Designing a nanobody against a Wohlfahrtiimonas hemerythrin domain-containing protein

The target is a hemerythrin domain-containing protein from Wohlfahrtiimonas.

Target sequence: MKRDPRLIEFSREHHSALKLGLLIKNSDDLPLLIKEIKKAKGMLLNHFAEEETDLLSIMNEMNSPNLVAQFESDHKQLRAYLHQSELALDDVKAFGALLTSHSRFEEKELFQAIQAYWAETETGNQ

Starting nanobody binder, numbered sequentially along the chain: QVQLQESGGGLVQAGGSLRLSCAASGQTSGLGIMGWFRQAPGKEREFVALITFSSGTTYYADSVQGRFTISRDNAETTVYLQMNSLKPEDTAVYYCAARRALSREYPSREYYWGQGTQVTVSS

Backbone model:
Amino acid sequence: MKRDPRLIEFSREHHSALKLGLLIKNSDDLPLLIKEIKKAKGMLLNHFAEEETDLLSIMNEMNSPNLVAQFESDHKQLRAYLHQSELALDDVKAFGALLTSHSRFEEKELFQAIQAYWAETETGNQ
Amino acid sequence: QVQLQESGGGLVQAGGSLRLSCAASGQTSGLGIMGWFRQAPGKEREFVALITFSSGTTYYADSVQGRFTISRDNAETTVYLQMNSLKPEDTAVYYCAARRALSREYPSREYYWGQGTQVTVSS
């Protein structure tokens, strides 16, 4: 399914998040991983804020409580990792795994459901 | 189409406070989010705070959480950033930013930007 223009920039941010997740998966170099997480933190926090701004209202219109629950729970947990002043290697590994699974959830489930909803409900010149 | 005007920047001692304002004008009826980004010399522009118009929900960068408060005037498209407990690392040009709620007509997350206001925090 072609990505809807309203979701393209979010998908580009997911590619960056997946690259970070892969680095975390493949390395045990804690100082390097902390440095890379710090570099991404501003983008990730902004990404979560902007998704909540644009997507929660759509998901509520779709009456999709399971999607909302997973979306909000994942964002809450990811923010909790990003707000920790110290991260042990185990915390970093859990963060990377969640960042990866969340990004894939959005690309493979959430964004596809939103696009199907828009295809069914939007009027206008088609 | 949308013009943003910041005010309230200046020089302040560490520990001090400033209040920034941003007024939006032009075709503002479709704006869904406004906020602040900042750019220190030699660094990339970074997210500081955002507020949604639909629910008034606020979001903050980790570095300013608990010290900065974003708010808006319900009657106007004006947002404020109350900056307390300022630190030298808060020194930057602060940019007001706004964008429309995503729609088929406006599908991109393109921000309108103000010209910026300098905040300098001396030690």

All structures and binding effects described here come from computation rather than measurement.

1. Once isoleucine 33 is changed to alanine in the binder's CDR1 and threonine 52 to isoleucine in CDR2, the predicted interaction strengthens. Ile33 rests against target Thr53, which the small alanine only grazes. Position 52 trades its own contact with Thr53 for packing on target Glu52. Binder Tyr59 gains a hydrogen bond to target Arg79, although it and binder Phe47 lose some packing. Redistributing bulk may seat the binder better against this helical surface. Both substitutions are kept.

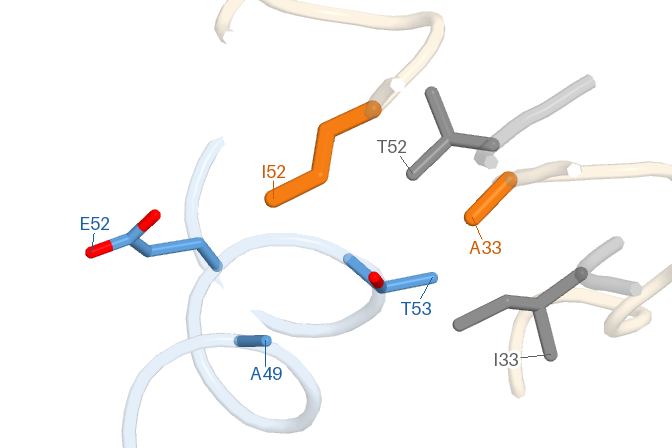
Threonine 52 to isoleucine and isoleucine 33 to alanine, with old side chains in gray, new ones in orange and target Ala49, Glu52 and Thr53 in blue. Only one of the repeated predictions is pictured each time, with dashes for its possible hydrogen bonds; a bond that most other predictions lack is treated as absent in the text.

2. Changing arginine 99 to leucine and leucine 102 to isoleucine, both in CDR3, leaves predicted binding about the same. Arg99 forms salt bridges with target Glu50 and Asp54, whereas leucine packs against Glu50 and Thr53. Ile102 preserves the contacts with target Arg6 and Asp54. New packing may offset the lost charge pairs. Neither substitution is retained.

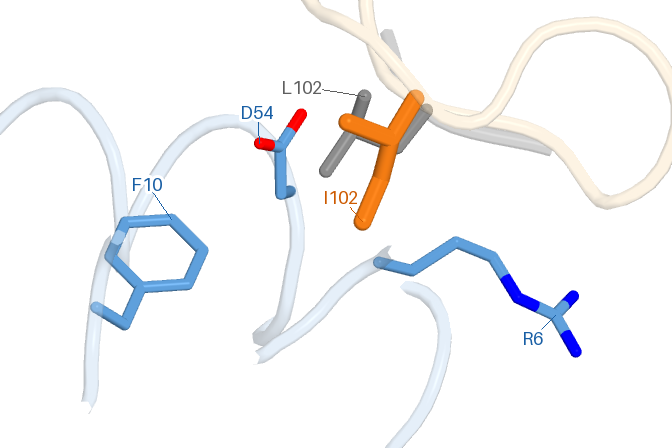
Leucine 102 to isoleucine, with target Arg6, Phe10 and Asp54.

3. Relative to the best design so far, a variant with serine 55 to asparagine in CDR2 and arginine 104 to tyrosine in CDR3 is expected to bind similarly. Either residue at 55 only brushes the target. Tyr104 gives up arginine's hydrogen bond to the backbone of target Glu122, but lies against that residue and Gln126, perhaps in compensation. The design stays unchanged.

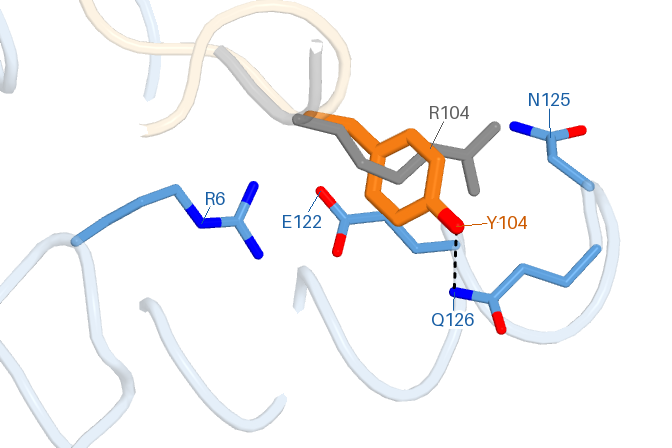
Arginine 104 to tyrosine, with target Arg6, Glu122, Asn125 and Gln126.

4. Introduce serine 55 to threonine and tyrosine 59 to tryptophan in CDR2, and the result is a steep decline in predicted binding. Position 55 loses its faint touch on target Leu56. Tyr59 hydrogen-bonds to both target Glu52 and Arg79; tryptophan packs on both and on Ala49, but bonds only to Glu52. A tyrosine hydroxyl can donate and accept hydrogen bonds, while the indole nitrogen only donates, which may account for the loss. The variant is discarded.

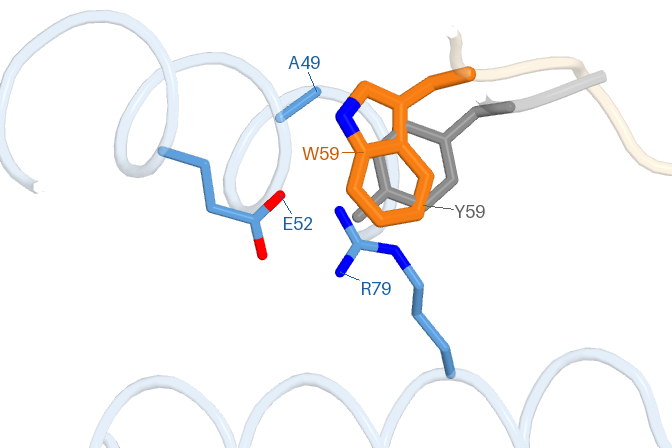
Tyrosine 59 to tryptophan, with target Ala49, Glu52 and Arg79.

5. With serine 55 to asparagine, arginine 99 to leucine and, in CDR3, tyrosine 111 to phenylalanine, affinity is estimated to be far below that of the best design so far. No reliable binding arrangement emerges, so the new contacts are unknown. The first two substitutions were each tolerated in other pairings. Together with the third, which removes a hydroxyl bonded to target Glu50, they may strip too many polar contacts at once. None is kept.

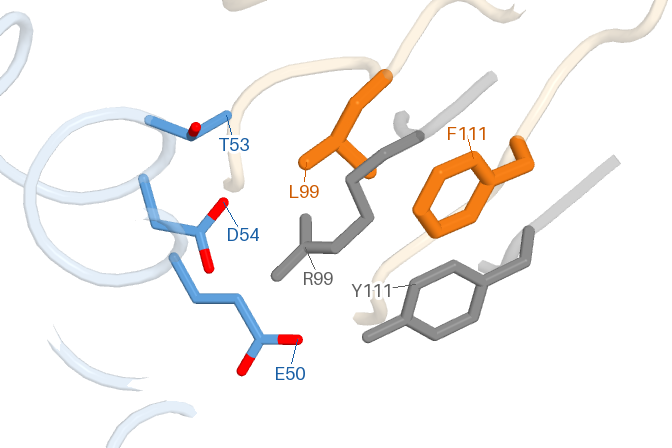
Arginine 99 to leucine and tyrosine 111 to phenylalanine, with target Glu50, Thr53 and Asp54.

6. For leucine 50 to phenylalanine in CDR2 with arginine 104 to lysine, the computed result is a large loss against the best design so far. Binder Leu50 just reaches target Ala49, and phenylalanine makes no lasting contact. Lys104 still packs on target Glu122 but lacks the backbone hydrogen bond. That bond was also absent with the tolerated Tyr104, so these contacts do not fully explain the drop. Both substitutions are rejected.

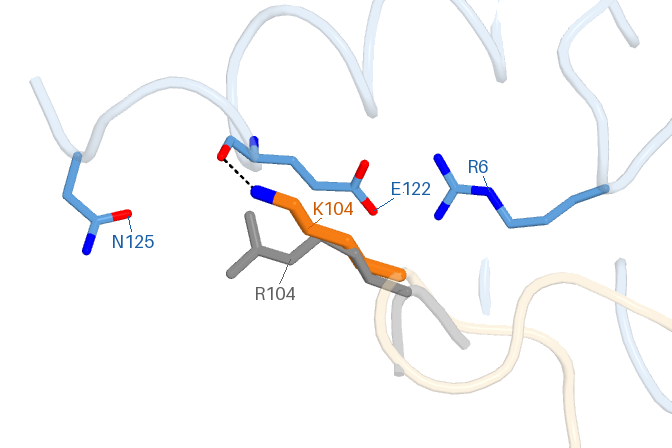
Arginine 104 to lysine, with target Arg6, Glu122 and Asn125.

7. Once proline 107 becomes arginine and tyrosine 111 becomes asparagine in CDR3, the modelled interaction persists essentially unaltered. Like proline, Arg107 packs on target Arg6. It adds a salt bridge to target Glu122 but brings two positive charges close together, and Asn111 loses the hydrogen bond to target Glu50. Gains and costs plausibly cancel, and the variant is set aside.

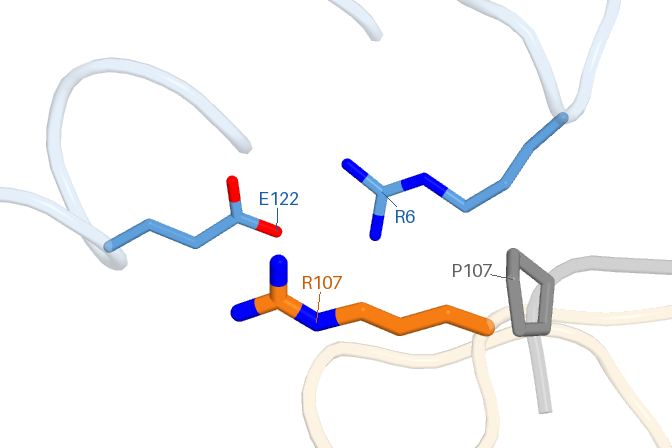
Proline 107 to arginine, with target Arg6 and Glu122.

8. Three CDR3 substitutions, leucine 102 to lysine, arginine 109 to glycine and tyrosine 111 to phenylalanine, improve predicted binding. Lys102 keeps leucine's packing on target Arg6 and Asp54 and the main-chain hydrogen bond to Asp54. It adds a salt bridge to Asp54 and a hydrogen bond to the backbone of Arg6, which lies in a loop. Lysine seems suited here because its hydrocarbon stem packs while its charged tip finds polar partners.

Gly109 surrenders salt bridges to target Glu9, Glu13 and Glu50, while Phe111 and binder Arg99 also let go of Glu50. This acidic patch therefore appears dispensable, and Phe111 alone is unlikely to explain variant 5. No single substitution can be credited, and all three are carried forward.

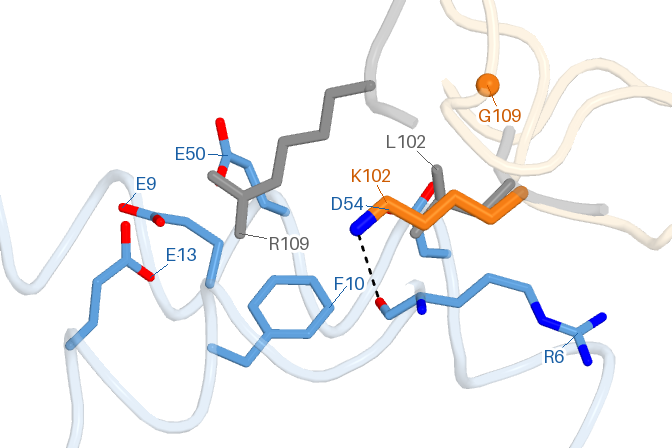
Leucine 102 to lysine and arginine 109 to glycine, with target Arg6, Glu9, Phe10, Glu13, Glu50 and Asp54.

9. Compared with the best design so far, tyrosine 59 to histidine with arginine 99 to asparagine is predicted to bind much worse. The complex cannot be modelled with confidence. Tyr59 now packs on target Phe48, Ala49, Glu52 and Arg79 and hydrogen-bonds to the last three, while Arg99 pairs with target Asp54. The shorter replacements may not reach those partners. Neither is adopted.

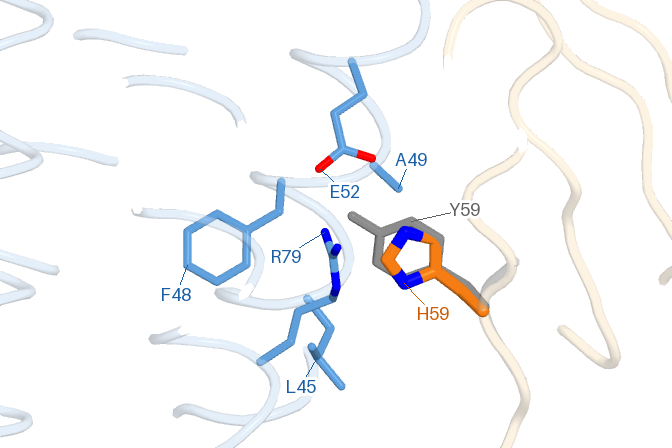
Tyrosine 59 to histidine, laid onto the earlier design's pose, with target Leu45, Phe48, Ala49, Glu52 and Arg79.

10. Substituting serine 55 to aspartate and arginine 104 to asparagine brings a sharp fall in predicted binding. There is no dependable pose to inspect. Aspartate could be repelled by target Glu72, which Ser55 lightly touches, and asparagine may be too short to lie along target Glu122 as arginine and tyrosine do. The previous design stands.

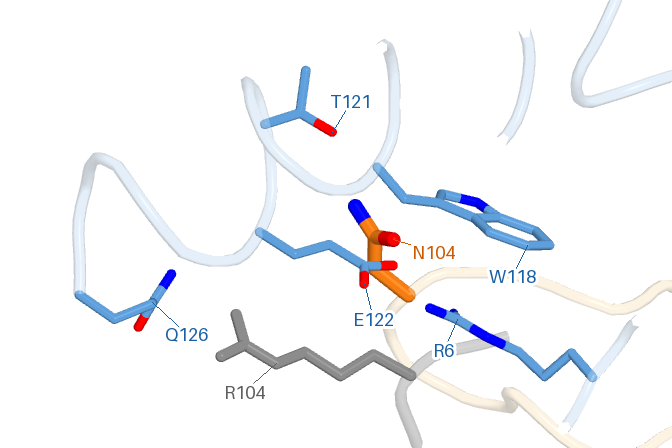
Arginine 104 to asparagine, laid onto the earlier design's pose, with target Arg6, Trp118, Thr121, Glu122 and Gln126.

11. The affinity of the variant with isoleucine 52 to tyrosine and tyrosine 59 to phenylalanine is estimated to be much lower than that of the best design so far. The binder shifts. Tyr52 leaves target Glu52 and hydrogen-bonds to Asn46 and Glu50, while Phe59, lacking a hydroxyl, abandons Glu52 and Arg79 for Leu45 and Asn46. The salt bridge from binder Asp62 to target Lys41 also breaks. The new bonds seem a poor exchange for the original seating, and the variant is dropped.

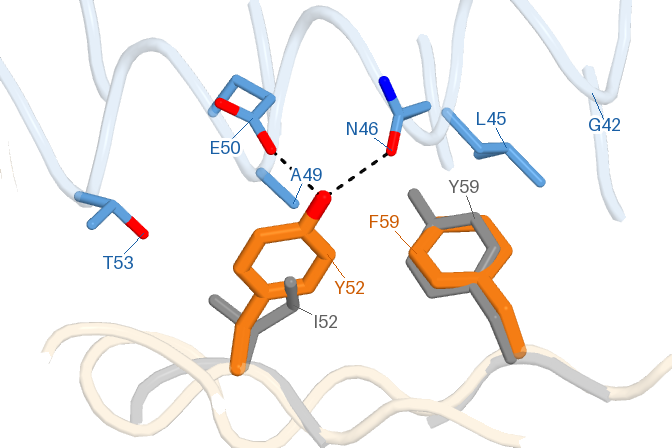
Tyrosine 59 to phenylalanine and isoleucine 52 to tyrosine, with the old binder laid onto the new pose and target Gly42, Leu45, Asn46, Ala49, Glu50 and Thr53 drawn.

12. When alanine 33 to leucine is combined with alanine 101 to isoleucine in CDR3, computed binding falls well short of the best design so far. Neither larger side chain finds a new partner: position 33 still packs on target Thr53, and 101 still skims Thr53 and Asp54. Binder Arg99 and Arg104 gain salt bridges, but packing is lost at target Glu52, Thr53 and Leu56. The extra bulk may hold the binder off the helix. Both alanines stay.

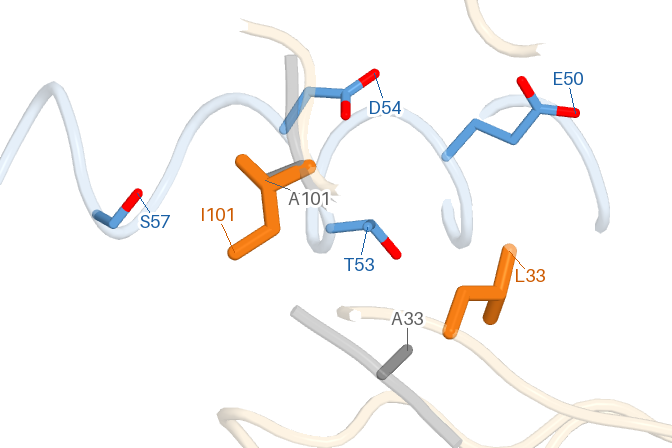
Alanine 101 to isoleucine and alanine 33 to leucine, with target Glu50, Thr53, Asp54 and Ser57.

13. Once isoleucine 52 to glycine, serine 103 to glycine in CDR3 and arginine 104 to lysine are introduced, the predicted interaction weakens greatly. No convincing complex forms in the model. Gly52 has no side chain to pack on target Glu52, Ser103 had little contact to lose, and two glycines may loosen the loops. Lys104 again accompanies a loss, though never in isolation. Nothing is carried forward.

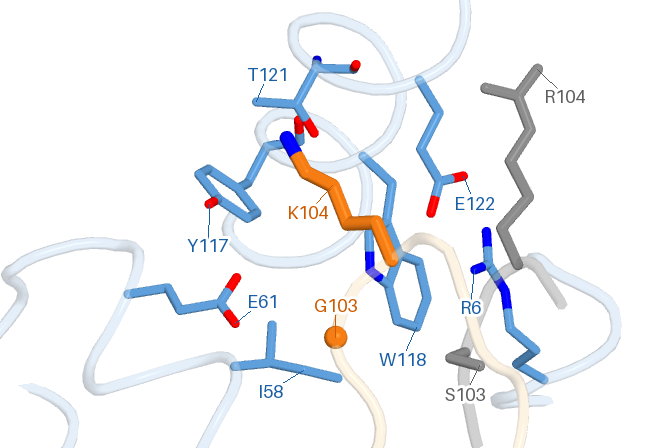
Arginine 104 to lysine and serine 103 to glycine, laid onto the earlier design's pose, with target residues including Arg6, Trp118 and Glu122.

14. Changing arginine 99 to phenylalanine and lysine 102 to aspartate makes predicted binding far worse. The binder's placement becomes uncertain. Both original residues form salt bridges with target Asp54; the variant removes both and probably sets a negative charge beside it. Since uncharged residues at both positions were tolerated in variant 2, repulsion is a plausible cause. The basic pair remains.

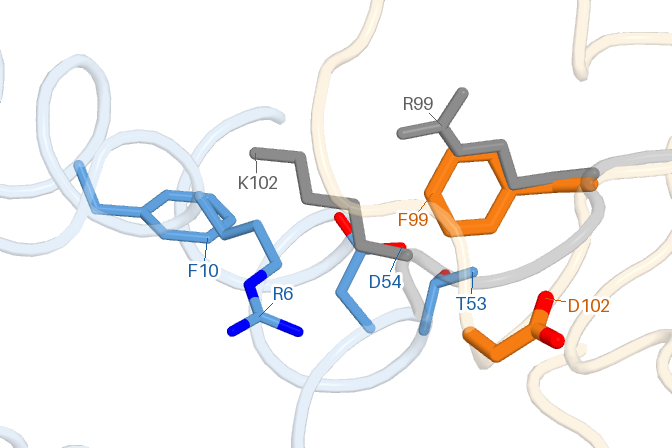
Lysine 102 to aspartate and arginine 99 to phenylalanine, laid onto the earlier design's pose, with target Arg6, Phe10, Thr53 and Asp54.

15. Relative to the best design so far, serine 54 to leucine with threonine 57 to valine, both in CDR2, is expected to bind better. Ser54 packs only on target Leu56, whereas leucine extends to target Ser57 as well. Valine, like the similarly shaped threonine, sits at the fringe of target Glu52 and Arg79. Burying more nonpolar surface around Leu56 is a likely explanation, although the substitutions are not tested separately. Both are kept.

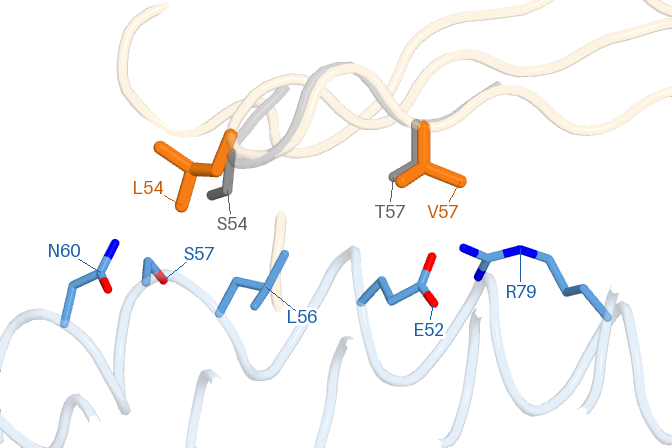
Serine 54 to leucine and threonine 57 to valine, with target Glu52, Leu56, Ser57, Asn60 and Arg79.

16. Introduce tyrosine 59 to leucine and, in CDR3, arginine 100 to alanine, and predicted binding declines severely. Position 100 hardly meets target Asp54 in either form. Leu59 retains only target Leu45, losing the packing on Phe48, Ala49, Glu52 and Arg79 and the hydrogen bonds to the last two. A new bond from binder Ser55 to target Glu52 and added packing elsewhere apparently cannot compensate. The variant is not retained.

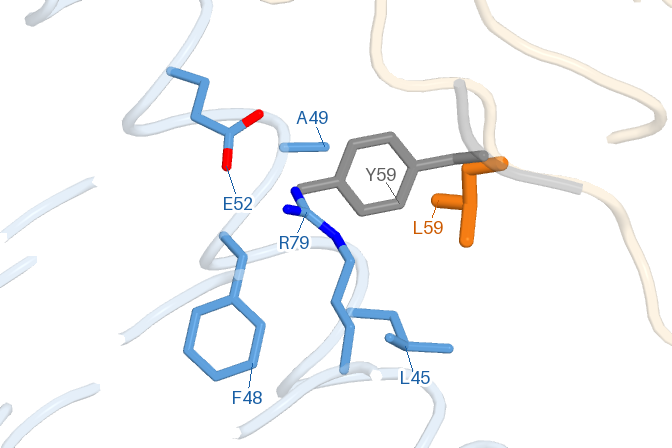
Tyrosine 59 to leucine, with target Leu45, Phe48, Ala49, Glu52 and Arg79.

17. With serine 55 to arginine and tyrosine 59 to phenylalanine, estimated affinity lies far below that of the best design so far. The model yields no trustworthy pose. Phenylalanine cannot make the hydroxyl's bonds to target Glu52 and Arg79, consistent with variant 11, though the bulky arginine at a marginal contact may also contribute. Neither substitution is kept.

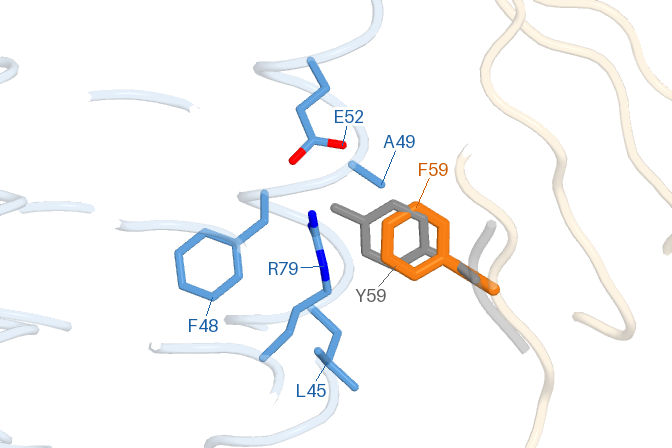
Tyrosine 59 to phenylalanine, with target Leu45, Phe48, Ala49, Glu52 and Arg79.

The best design overall is variant 15, which includes the substitutions from variants 1 and 8. It is predicted to bind far better than the starting nanobody, with a confidently modelled interface.

Final sequence: QVQLQESGGGLVQAGGSLRLSCAASGQTSGLGAMGWFRQAPGKEREFVALIIFLSGVTYYADSVQGRFTISRDNAETTVYLQMNSLKPEDTAVYYCAARRAKSREYPSGEFYWGQGTQVTVSS

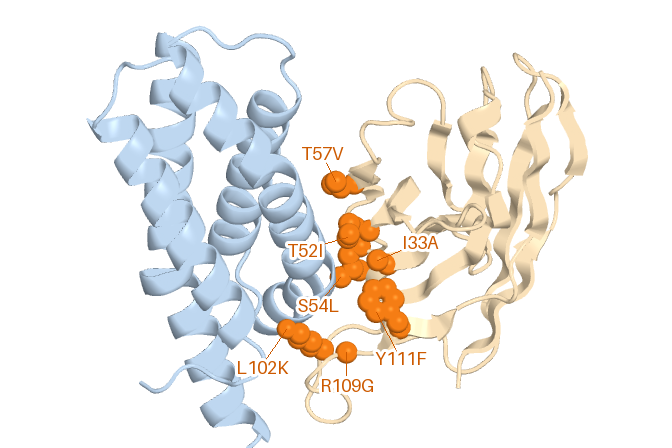
The whole final complex, with the target in pale blue, the binder in pale orange and side chains that differ from the start as orange spheres.

Against this target, the predictions favor above all a tyrosine at binder position 59, its ring packed among target Leu45, Phe48 and Ala49 and its hydroxyl bonded to Glu52 and Arg79. Every variant replacing it fares much worse, although each carries a second substitution. Around it, they favor a small residue at 33 against target Thr53, and medium-sized aliphatic residues at 52 and 54, covering target Ala49, Glu52, Leu56 and Ser57.

In CDR3, they favor long basic side chains: Arg99 and Lys102 toward target Asp54, with Lys102 also reaching the Arg6 backbone, and Arg104 along target Glu122, where tyrosine is tolerated too. Framework Asp62 supplies a salt bridge to target Lys41, whereas bridges to target Glu9, Glu13 and Glu50 appear optional. The changes to avoid, judging from combined substitutions, are added bulk at binder positions 33 and 101, glycine or tyrosine at 52, lysine or asparagine at 104, charged residues at 55 and a negative charge facing target Asp54.